Stepwise redesign of a minibinder against a hydrogenase chaperone

The target was the HypC/HybG/HupF family hydrogenase formation chaperone from Ignisphaera aggregans.

Target sequence: MCLGVVGRVEEIMDMVAKVNIGGAIVEVINAIEDLAVGDLVIVHAGLAIEKISREGLIDNIVLFYDIQKYHYIANGYSEEEAARMALNDIVSYGAELGISVDEIISRISLSSRYEKYFGDKC

Starting binder: GSHFFFNAEQMRYYQLFRSAFKLYRRNPDISPAEALRRLREQDPDLFAGVTEKAVRVLLNMFRRADQ

The two are predicted to dock like this:
């Protein structure tokens, strides 16, 4: 599973798809064989490369949490405060997608998660 | 809306994480100083402003995830 920007497919036009990323429509190359309007997709380097499953979406949220936590620590917050602030940043997005805080927290504690995020495929 | 992803600053952090993790994977006991030196050799622009302390934070995050 690759990490990238998550968007919802609004329109498919042959080899191009219009994908809604946070309210902005972005035209991307469709690299997905059975793409349908309404699908959630990972966009990377101008390509819609993968439909995102519930598990993939949770993985994306956890990576964003890690990035936000690092950002806060690098800006002088304690690890405890950074973790709290990073979780706050992603909770509303998870709730919008039907993913609970408990699901996010349980995934954060999984070992070897960075191999999953940054494996050779990406 | 788009609070989830990925303005230019967040893309830079993603690239930092990815590069640092790949080095860590091959060198799990690497010191922060040596890691920063190698990362700057690989991508001088990306790591120019990155401190040894920031690299120590990244390495600690990776090590904790392995536990």
């Amino acid at each position: 599973m690759c990490l990238g920007v998550v968007g919802r497919v609004e329109e498919i036009m042959d080899m191009v798809a219009k994908v809604n990323i946070g309210g902005a429509i972005v035209e991307v190359i469709n690299a997905i064989e059975d793409l349908a309007v309404g699908d959630l997709v990972i966009v990377h380097a101008g390509l819609a490369i993968e439909k995102i499953s519930r598990e993939g979406l949770i993985d994306n949220i956890v990576l964003f949490y890690d990035i936000q936590k690092y950002h806060y620590i690098a800006n002088g917050y304690s690890e405890e405060e950074a973790a709290r602030m990073a979780l706050n940043d992603i909770v509303s997005y998870g709730a919008e997608l039907g993913i609970s805080v408990d699901e996010i927290i349980s995934r954060i504690s999984l070992s070897s998660r960075y191999e999953k995020y940054f494996g050779d495929k990406c | 809306g788009s609070h989830f992803f990925f303005n230019a600053e967040q893309m830079r952090y993603y690239q930092l994480f990815r590069s640092a993790f790949k080095l860590y994977r091959r060198n799990p006991d690497i010191s922060p100083a040596e890691a920063l030196r190698r990362l700057r050799e690989q991508d001088p622009d990306l790591f120019a402003g990155v401190t040894e302390k920031a690299v120590r934070v990244l390495l600690n995050m990776f090590r904790r995830a392995d536990q």

All structures and outcomes described here were computed, and none was measured experimentally.

The first step changed binder Phe6 to Leu, Leu58 to Met and Met61 to Asp. On the target, Phe6 had touched Val5 and Ile67, Leu58 Tyr70, and Met61 both Asp66 and Tyr70. Predicted affinity was essentially unchanged, and the starting binder remained the working design. In a shifted pose, Leu6 met target Leu3, Phe64 and Ile67. Asp61 formed a salt bridge with target Lys69 but lay near target Glu79, so attraction and repulsion may have cancelled.

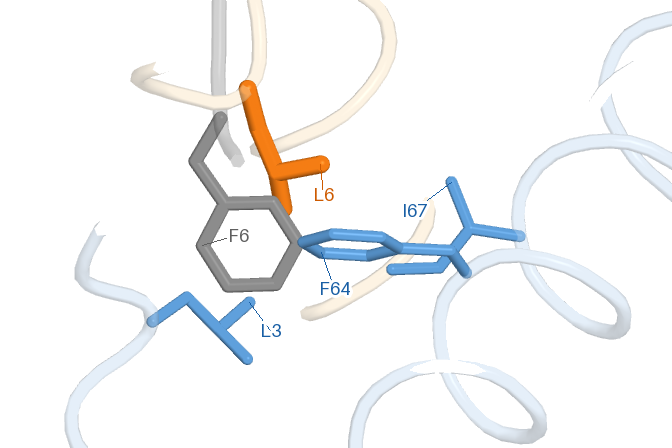
Phe6 to Leu, overlaid near target Leu3, Phe64 and Ile67, with the old side chain gray, the new orange and target residues blue. The close-ups each come from a single predicted structure, whose polar contacts are dashed; only those that persist from model to model count as bonds in the text.

The second step changed Phe4 to Leu, Tyr13 to Phe and Phe17 to Lys. Phe4 had touched target Phe64 and Tyr93, Tyr13 had hydrogen-bonded to target His71, and Phe17 had sat among target Asp66, Ile67, Tyr70, Tyr114 and Phe118. Predicted affinity fell sharply. No reliable pose emerged, but burying a charge in the largely nonpolar site around position 17 was a plausible cause.

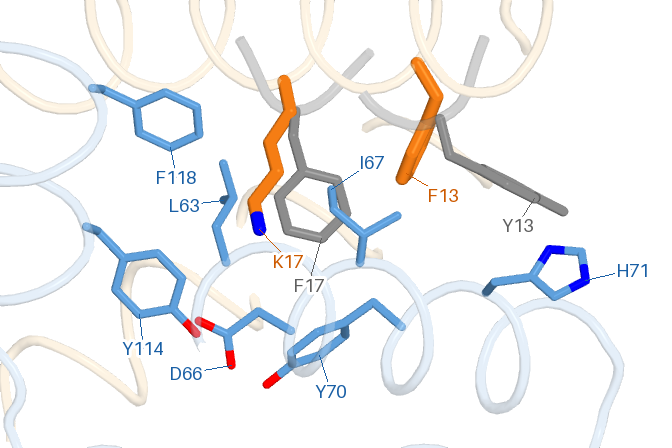
Phe17 to Lys and Tyr13 to Phe, with target Ile67, Tyr70, His71 and Phe118.

Next came Phe4 to Trp, in the loop beside target Phe64 and Tyr93, and Phe21 to Asp, where the first helix lay against target Tyr114, Glu115 and Phe118. The variant ranked far lower. It could not be placed with confidence; Asp21 may have sacrificed aromatic packing while repelling target Glu115.

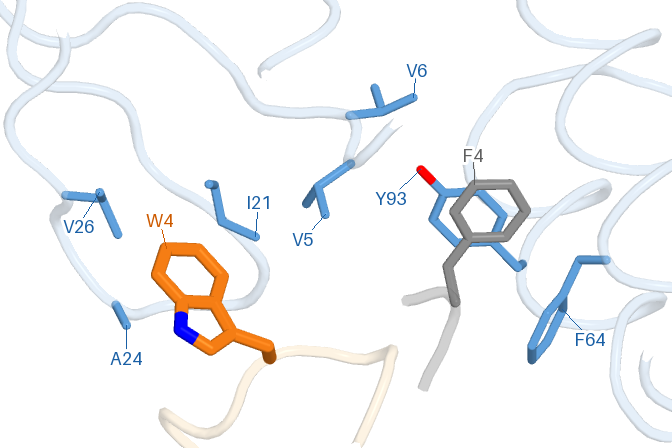
Phe4 to Trp, laid onto the earlier pose near target Phe64 and Tyr93.

The fourth step changed Phe17 to Glu, amid the target's aromatic rings, and Arg64 to Lys, at a salt bridge with target Glu79. The predicted effect was strongly negative. Again the pose was uncertain. Because position 64 kept its charge, the cost of stripping water from Glu17 seemed the likelier explanation.

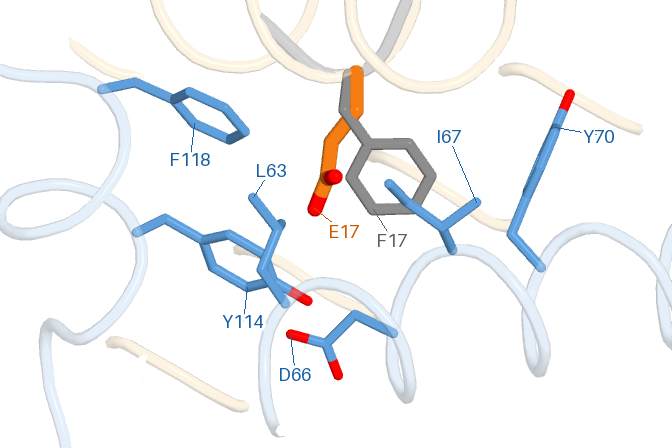
Phe17 to Glu, laid onto the earlier pose near target Asp66, Tyr114 and Phe118.

The fifth step changed Tyr13 to Ile, Phe17 to Met and Val57 to Ala. All three had touched target Tyr70, with Val57 also reaching target Ile73. Predicted affinity rose markedly, and this became the working design. Ile13 lay against target Ile67, Tyr70 and His71, Met17 against target Asp66, Ile67 and Phe118, and Ala57 against target Ile73. Binder Gln10 and Leu16 newly reached target Ile67 and Tyr70, respectively. Smaller nonpolar side chains may have let the helices settle together, although no single change could be credited.

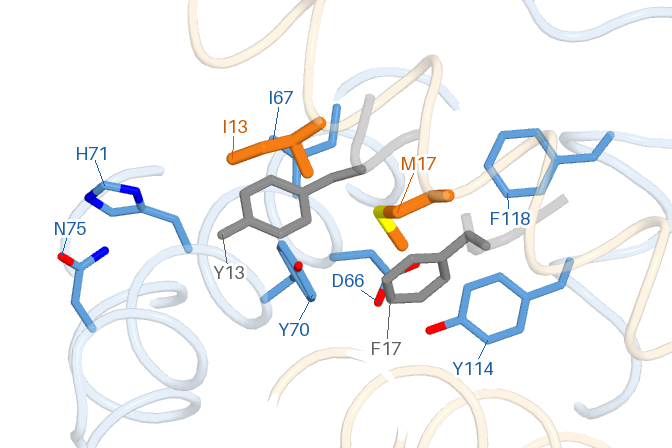
Phe17 to Met and Tyr13 to Ile, with target Asp66, Ile67, Tyr70 and His71.

The sixth step changed Leu16 to Gln and Leu58 to Met, both on target Tyr70, and Phe21 to Tyr, beside target Glu115. The ranking hardly moved, and the changes were dropped. Gln16 hydrogen-bonded to target Tyr70 and Tyr21 to target Glu115, but binder Phe6 and Tyr14 lost target Leu63, perhaps offsetting those gains.

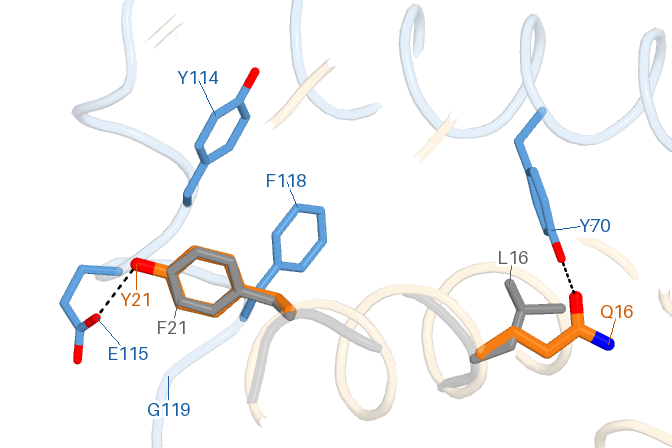
Phe21 to Tyr and Leu16 to Gln, overlaid near target Tyr70 and Glu115.

His3 to Phe, Tyr14 to Trp and Phe21 to Lys followed. His3 had grazed target Tyr93 and Glu96, Tyr14 had rested on target Leu63, Ile67 and Phe118, and Phe21 on target Tyr114, Glu115 and Phe118. Predicted affinity decreased. Trp14 touched target Leu3 and Leu63, and Lys21 paired with target Glu115, but binder positions 21, 62 and 65 all lost target Tyr114. The salt bridge apparently could not repay the lost packing.

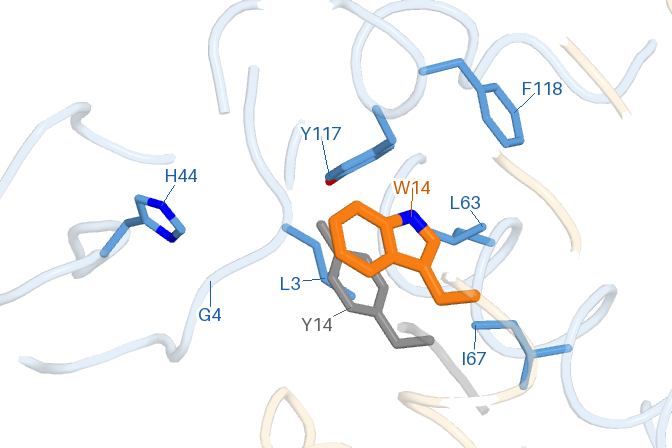
Tyr14 to Trp, with target Leu3, Leu63, Ile67 and Phe118.

In the fourth helix, the eighth step changed Ala54 to Ser, against target Tyr70, and Phe62 to Tyr, against target Tyr114. The predicted effect was neutral, leaving the working design in place. Both residues kept their partners, suggesting that the added hydroxyls contributed little.

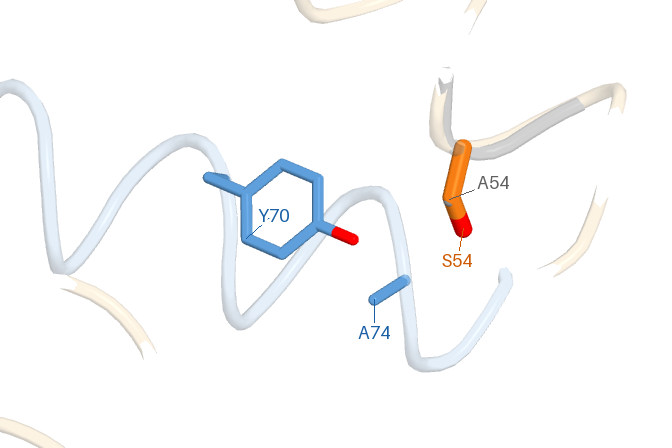
Ala54 to Ser, overlaid near target Tyr70 and Ala74.

The ninth step changed Phe5 to Leu, then touching target Ile21 and Gly22, and Ile13 to Tyr, on target Ile67, Tyr70 and His71. This variant ranked lower. Leu5 moved to target Gly7 and Asn20, and Tyr13 regained its hydrogen bond to target His71. Either the altered loop packing or the ring's bulk may have outweighed that bond.

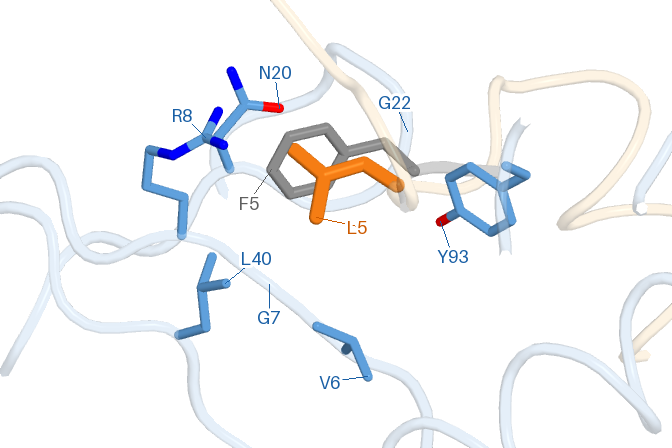
Phe5 to Leu, with target Gly7, Asn20 and Gly22.

The tenth step changed His3 to Pro, which removed a side chain skimming target Tyr93 and Glu96, and Phe4 to Gly, which removed one resting on target Tyr93 and Leu97. Predicted affinity held steady, and neither change was kept. Pro3 and Gly4 only brushed target Ile21 and Val5, respectively, so this end of the loop seemed to matter little.

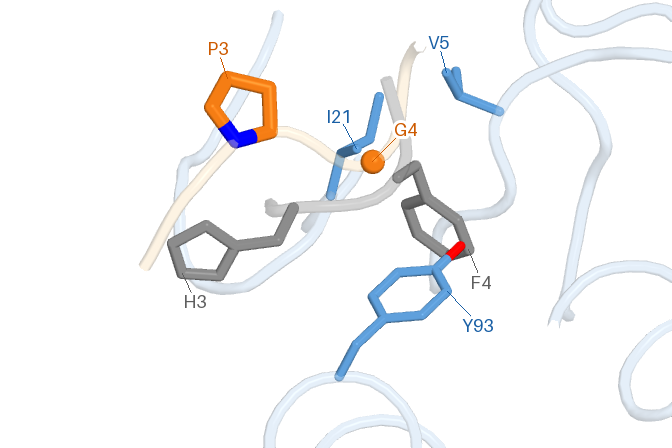
Phe4 to Gly and His3 to Pro, overlaid near target Val5, Ile21 and Tyr93.

The eleventh step paired Phe6 to Leu with Phe21 to Tyr. Phe6 had contacted target Val5, Leu63, Phe64 and Ile67, and Phe21 target Tyr114, Glu115 and Phe118. The variant ranked higher and became the working design. Leu6 settled on target Leu3 and Phe64, while Tyr21 preserved the ring's contacts and hydrogen-bonded to target Glu115. Each change had appeared in an earlier neutral step, so the benefit probably depended on the accompanying changes.

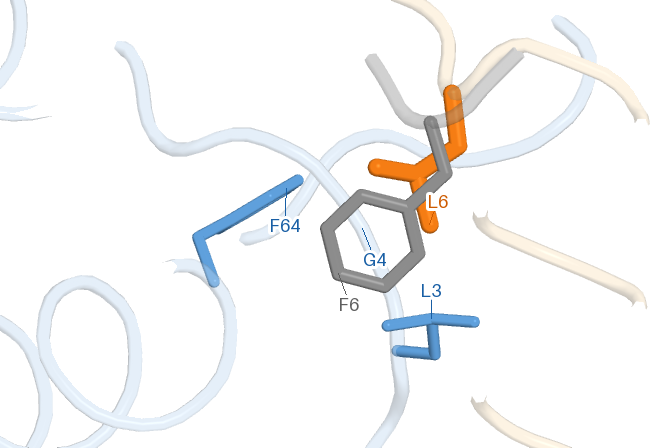
Phe6 to Leu, overlaid near target Leu3, Gly4 and Phe64.

Next were Phe5 to Tyr, Arg25 to Ser and Ala57 to Leu. Phe5 had grazed target Val5, Arg25 had formed a salt bridge with target Glu115, and Ala57 had touched target Ile73. The predicted effect was negative. Tyr5 rested on target Val5 and Leu57 added target Tyr70, but Ser25 found no lasting partner. The missing salt bridge or crowding at position 57 could have been responsible.

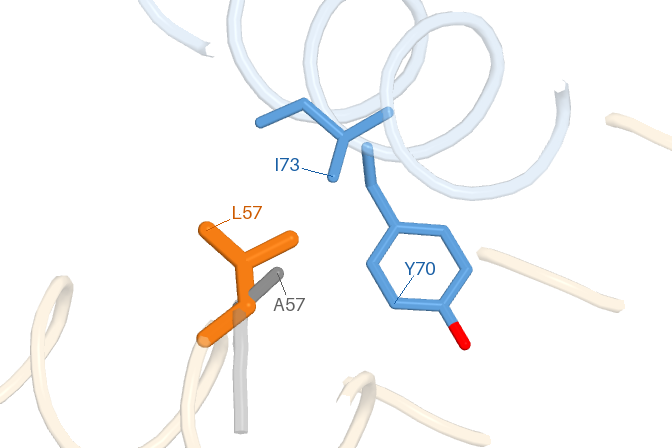
Ala57 to Leu, with target Tyr70 and Ile73.

The thirteenth step changed Leu16 to Phe and Leu58 to Val, both on target Tyr70, and Arg18 to Leu, on target Phe118. Predicted affinity fell. Phe16 and Leu18 kept those partners, but Val58 scarcely reached its own. Binder Ala57 lost target Ile73 and binder Ala65 lost its backbone hydrogen bond to target Ser112, suggesting a loosened fourth helix.

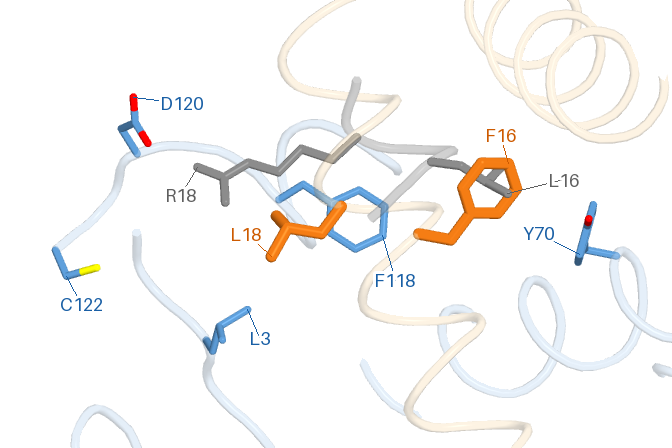
Arg18 to Leu and Leu16 to Phe, with target Tyr70 and Phe118.

The fourteenth step changed Ile13 to Arg, Tyr14 to Arg and Ala57 to Val. Ile13 had covered target Ile67, Tyr70 and His71, Tyr14 target Leu3, Leu63 and Phe118, and Ala57 target Ile73. The variant ranked lower. The pose shifted, with Arg13 hydrogen-bonding to target His71, Arg14 to the backbone of target Gly4, and Val57 reaching target Tyr70. These gains probably did not compensate for placing charges on a nonpolar surface.

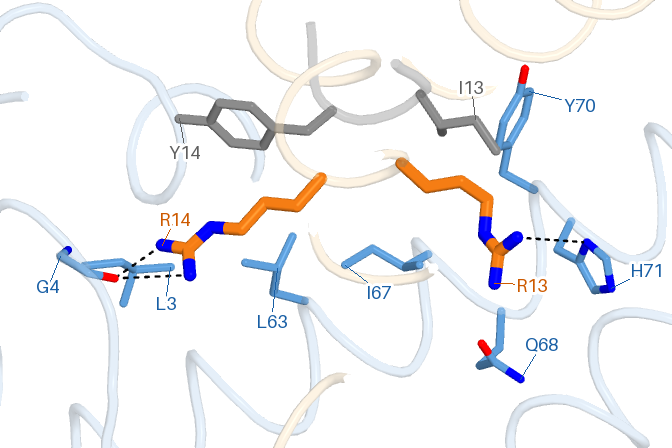
Tyr14 to Arg and Ile13 to Arg, with target Gly4, Leu63, Ile67 and His71.

Phe4 to Ile and Arg64 to Ser followed. Phe4 had only brushed target Val5, whereas Arg64 had paired with target Glu79 near the like-charged target Lys69. Predicted affinity decreased. Ile4 made only glancing contacts and Ser64 no stable ones. Since glycine had been tolerated at position 4, the lost salt bridge was the likelier cause.

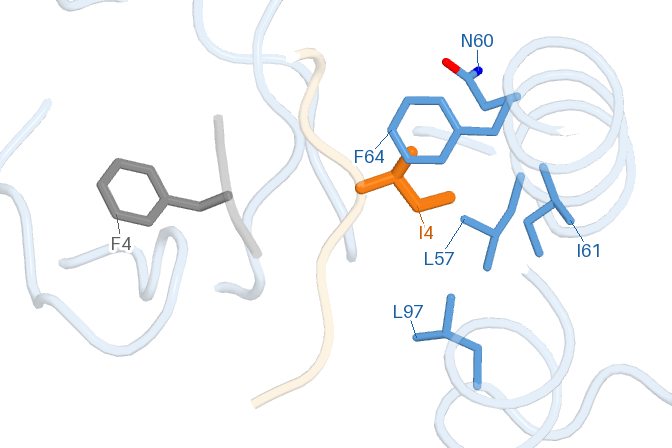
Phe4 to Ile, overlaid near target Leu57, Phe64 and Leu97.

The sixteenth step changed Leu16 to Gln, on target Tyr70, and Met61 to Ile, on target Asp66. Predicted affinity fell steeply. Gln16 hydrogen-bonded to target Tyr70, and Ile61 left target Asp66 for target Tyr114. Gln16 had appeared in a neutral step, pointing tentatively to a poor fit of the branched isoleucine, although the contacts did not explain so large a loss.

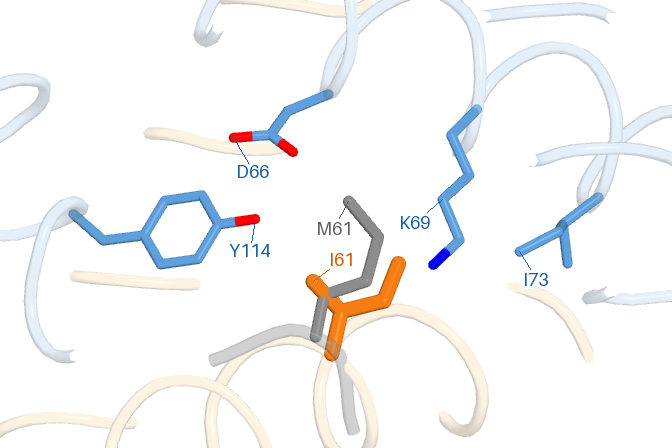
Met61 to Ile, with target Asp66, Lys69 and Tyr114.

The best design came from the eleventh step and carried Phe6 to Leu, Tyr13 to Ile, Phe17 to Met, Phe21 to Tyr and Val57 to Ala. It ranked far higher than the start, with a confidently predicted interface.

Final binder: GSHFFLNAEQMRIYQLMRSAYKLYRRNPDISPAEALRRLREQDPDLFAGVTEKAVRALLNMFRRADQ

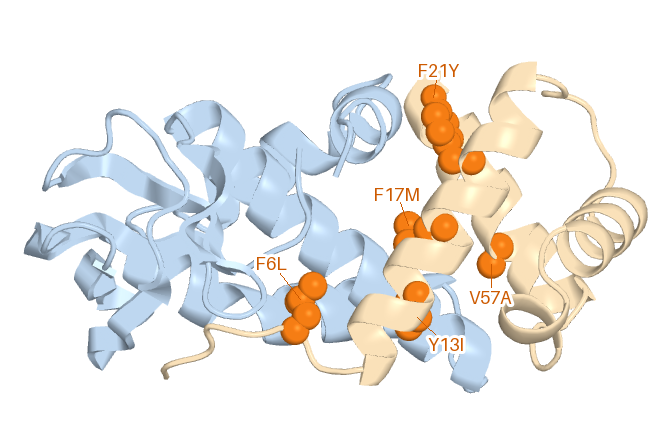
The final complex, with the target pale blue, the binder pale orange and side chains differing from the start as orange spheres.

Overall, the predictions favored moderately sized nonpolar side chains against target Ile67, Tyr70 and Ile73, supplied by binder Ile13, Leu16, Met17 and Leu58, with a small Ala57 alongside and a flexible Met61 on target Asp66. They favored binder Leu6 against target Leu3 and Phe64, and tyrosines at binder positions 14 and 21 against target Phe118, the latter also bonding to target Glu115. At the edges, they favored keeping binder Arg25 and Arg64 paired with target Glu115 and Glu79. Variants with charges at binder positions 13, 14, 17 or 21, valine at 58 or isoleucine at 61 all ranked lower, even where new polar bonds formed. Because the changes came in groups, each of these preferences remained an inference.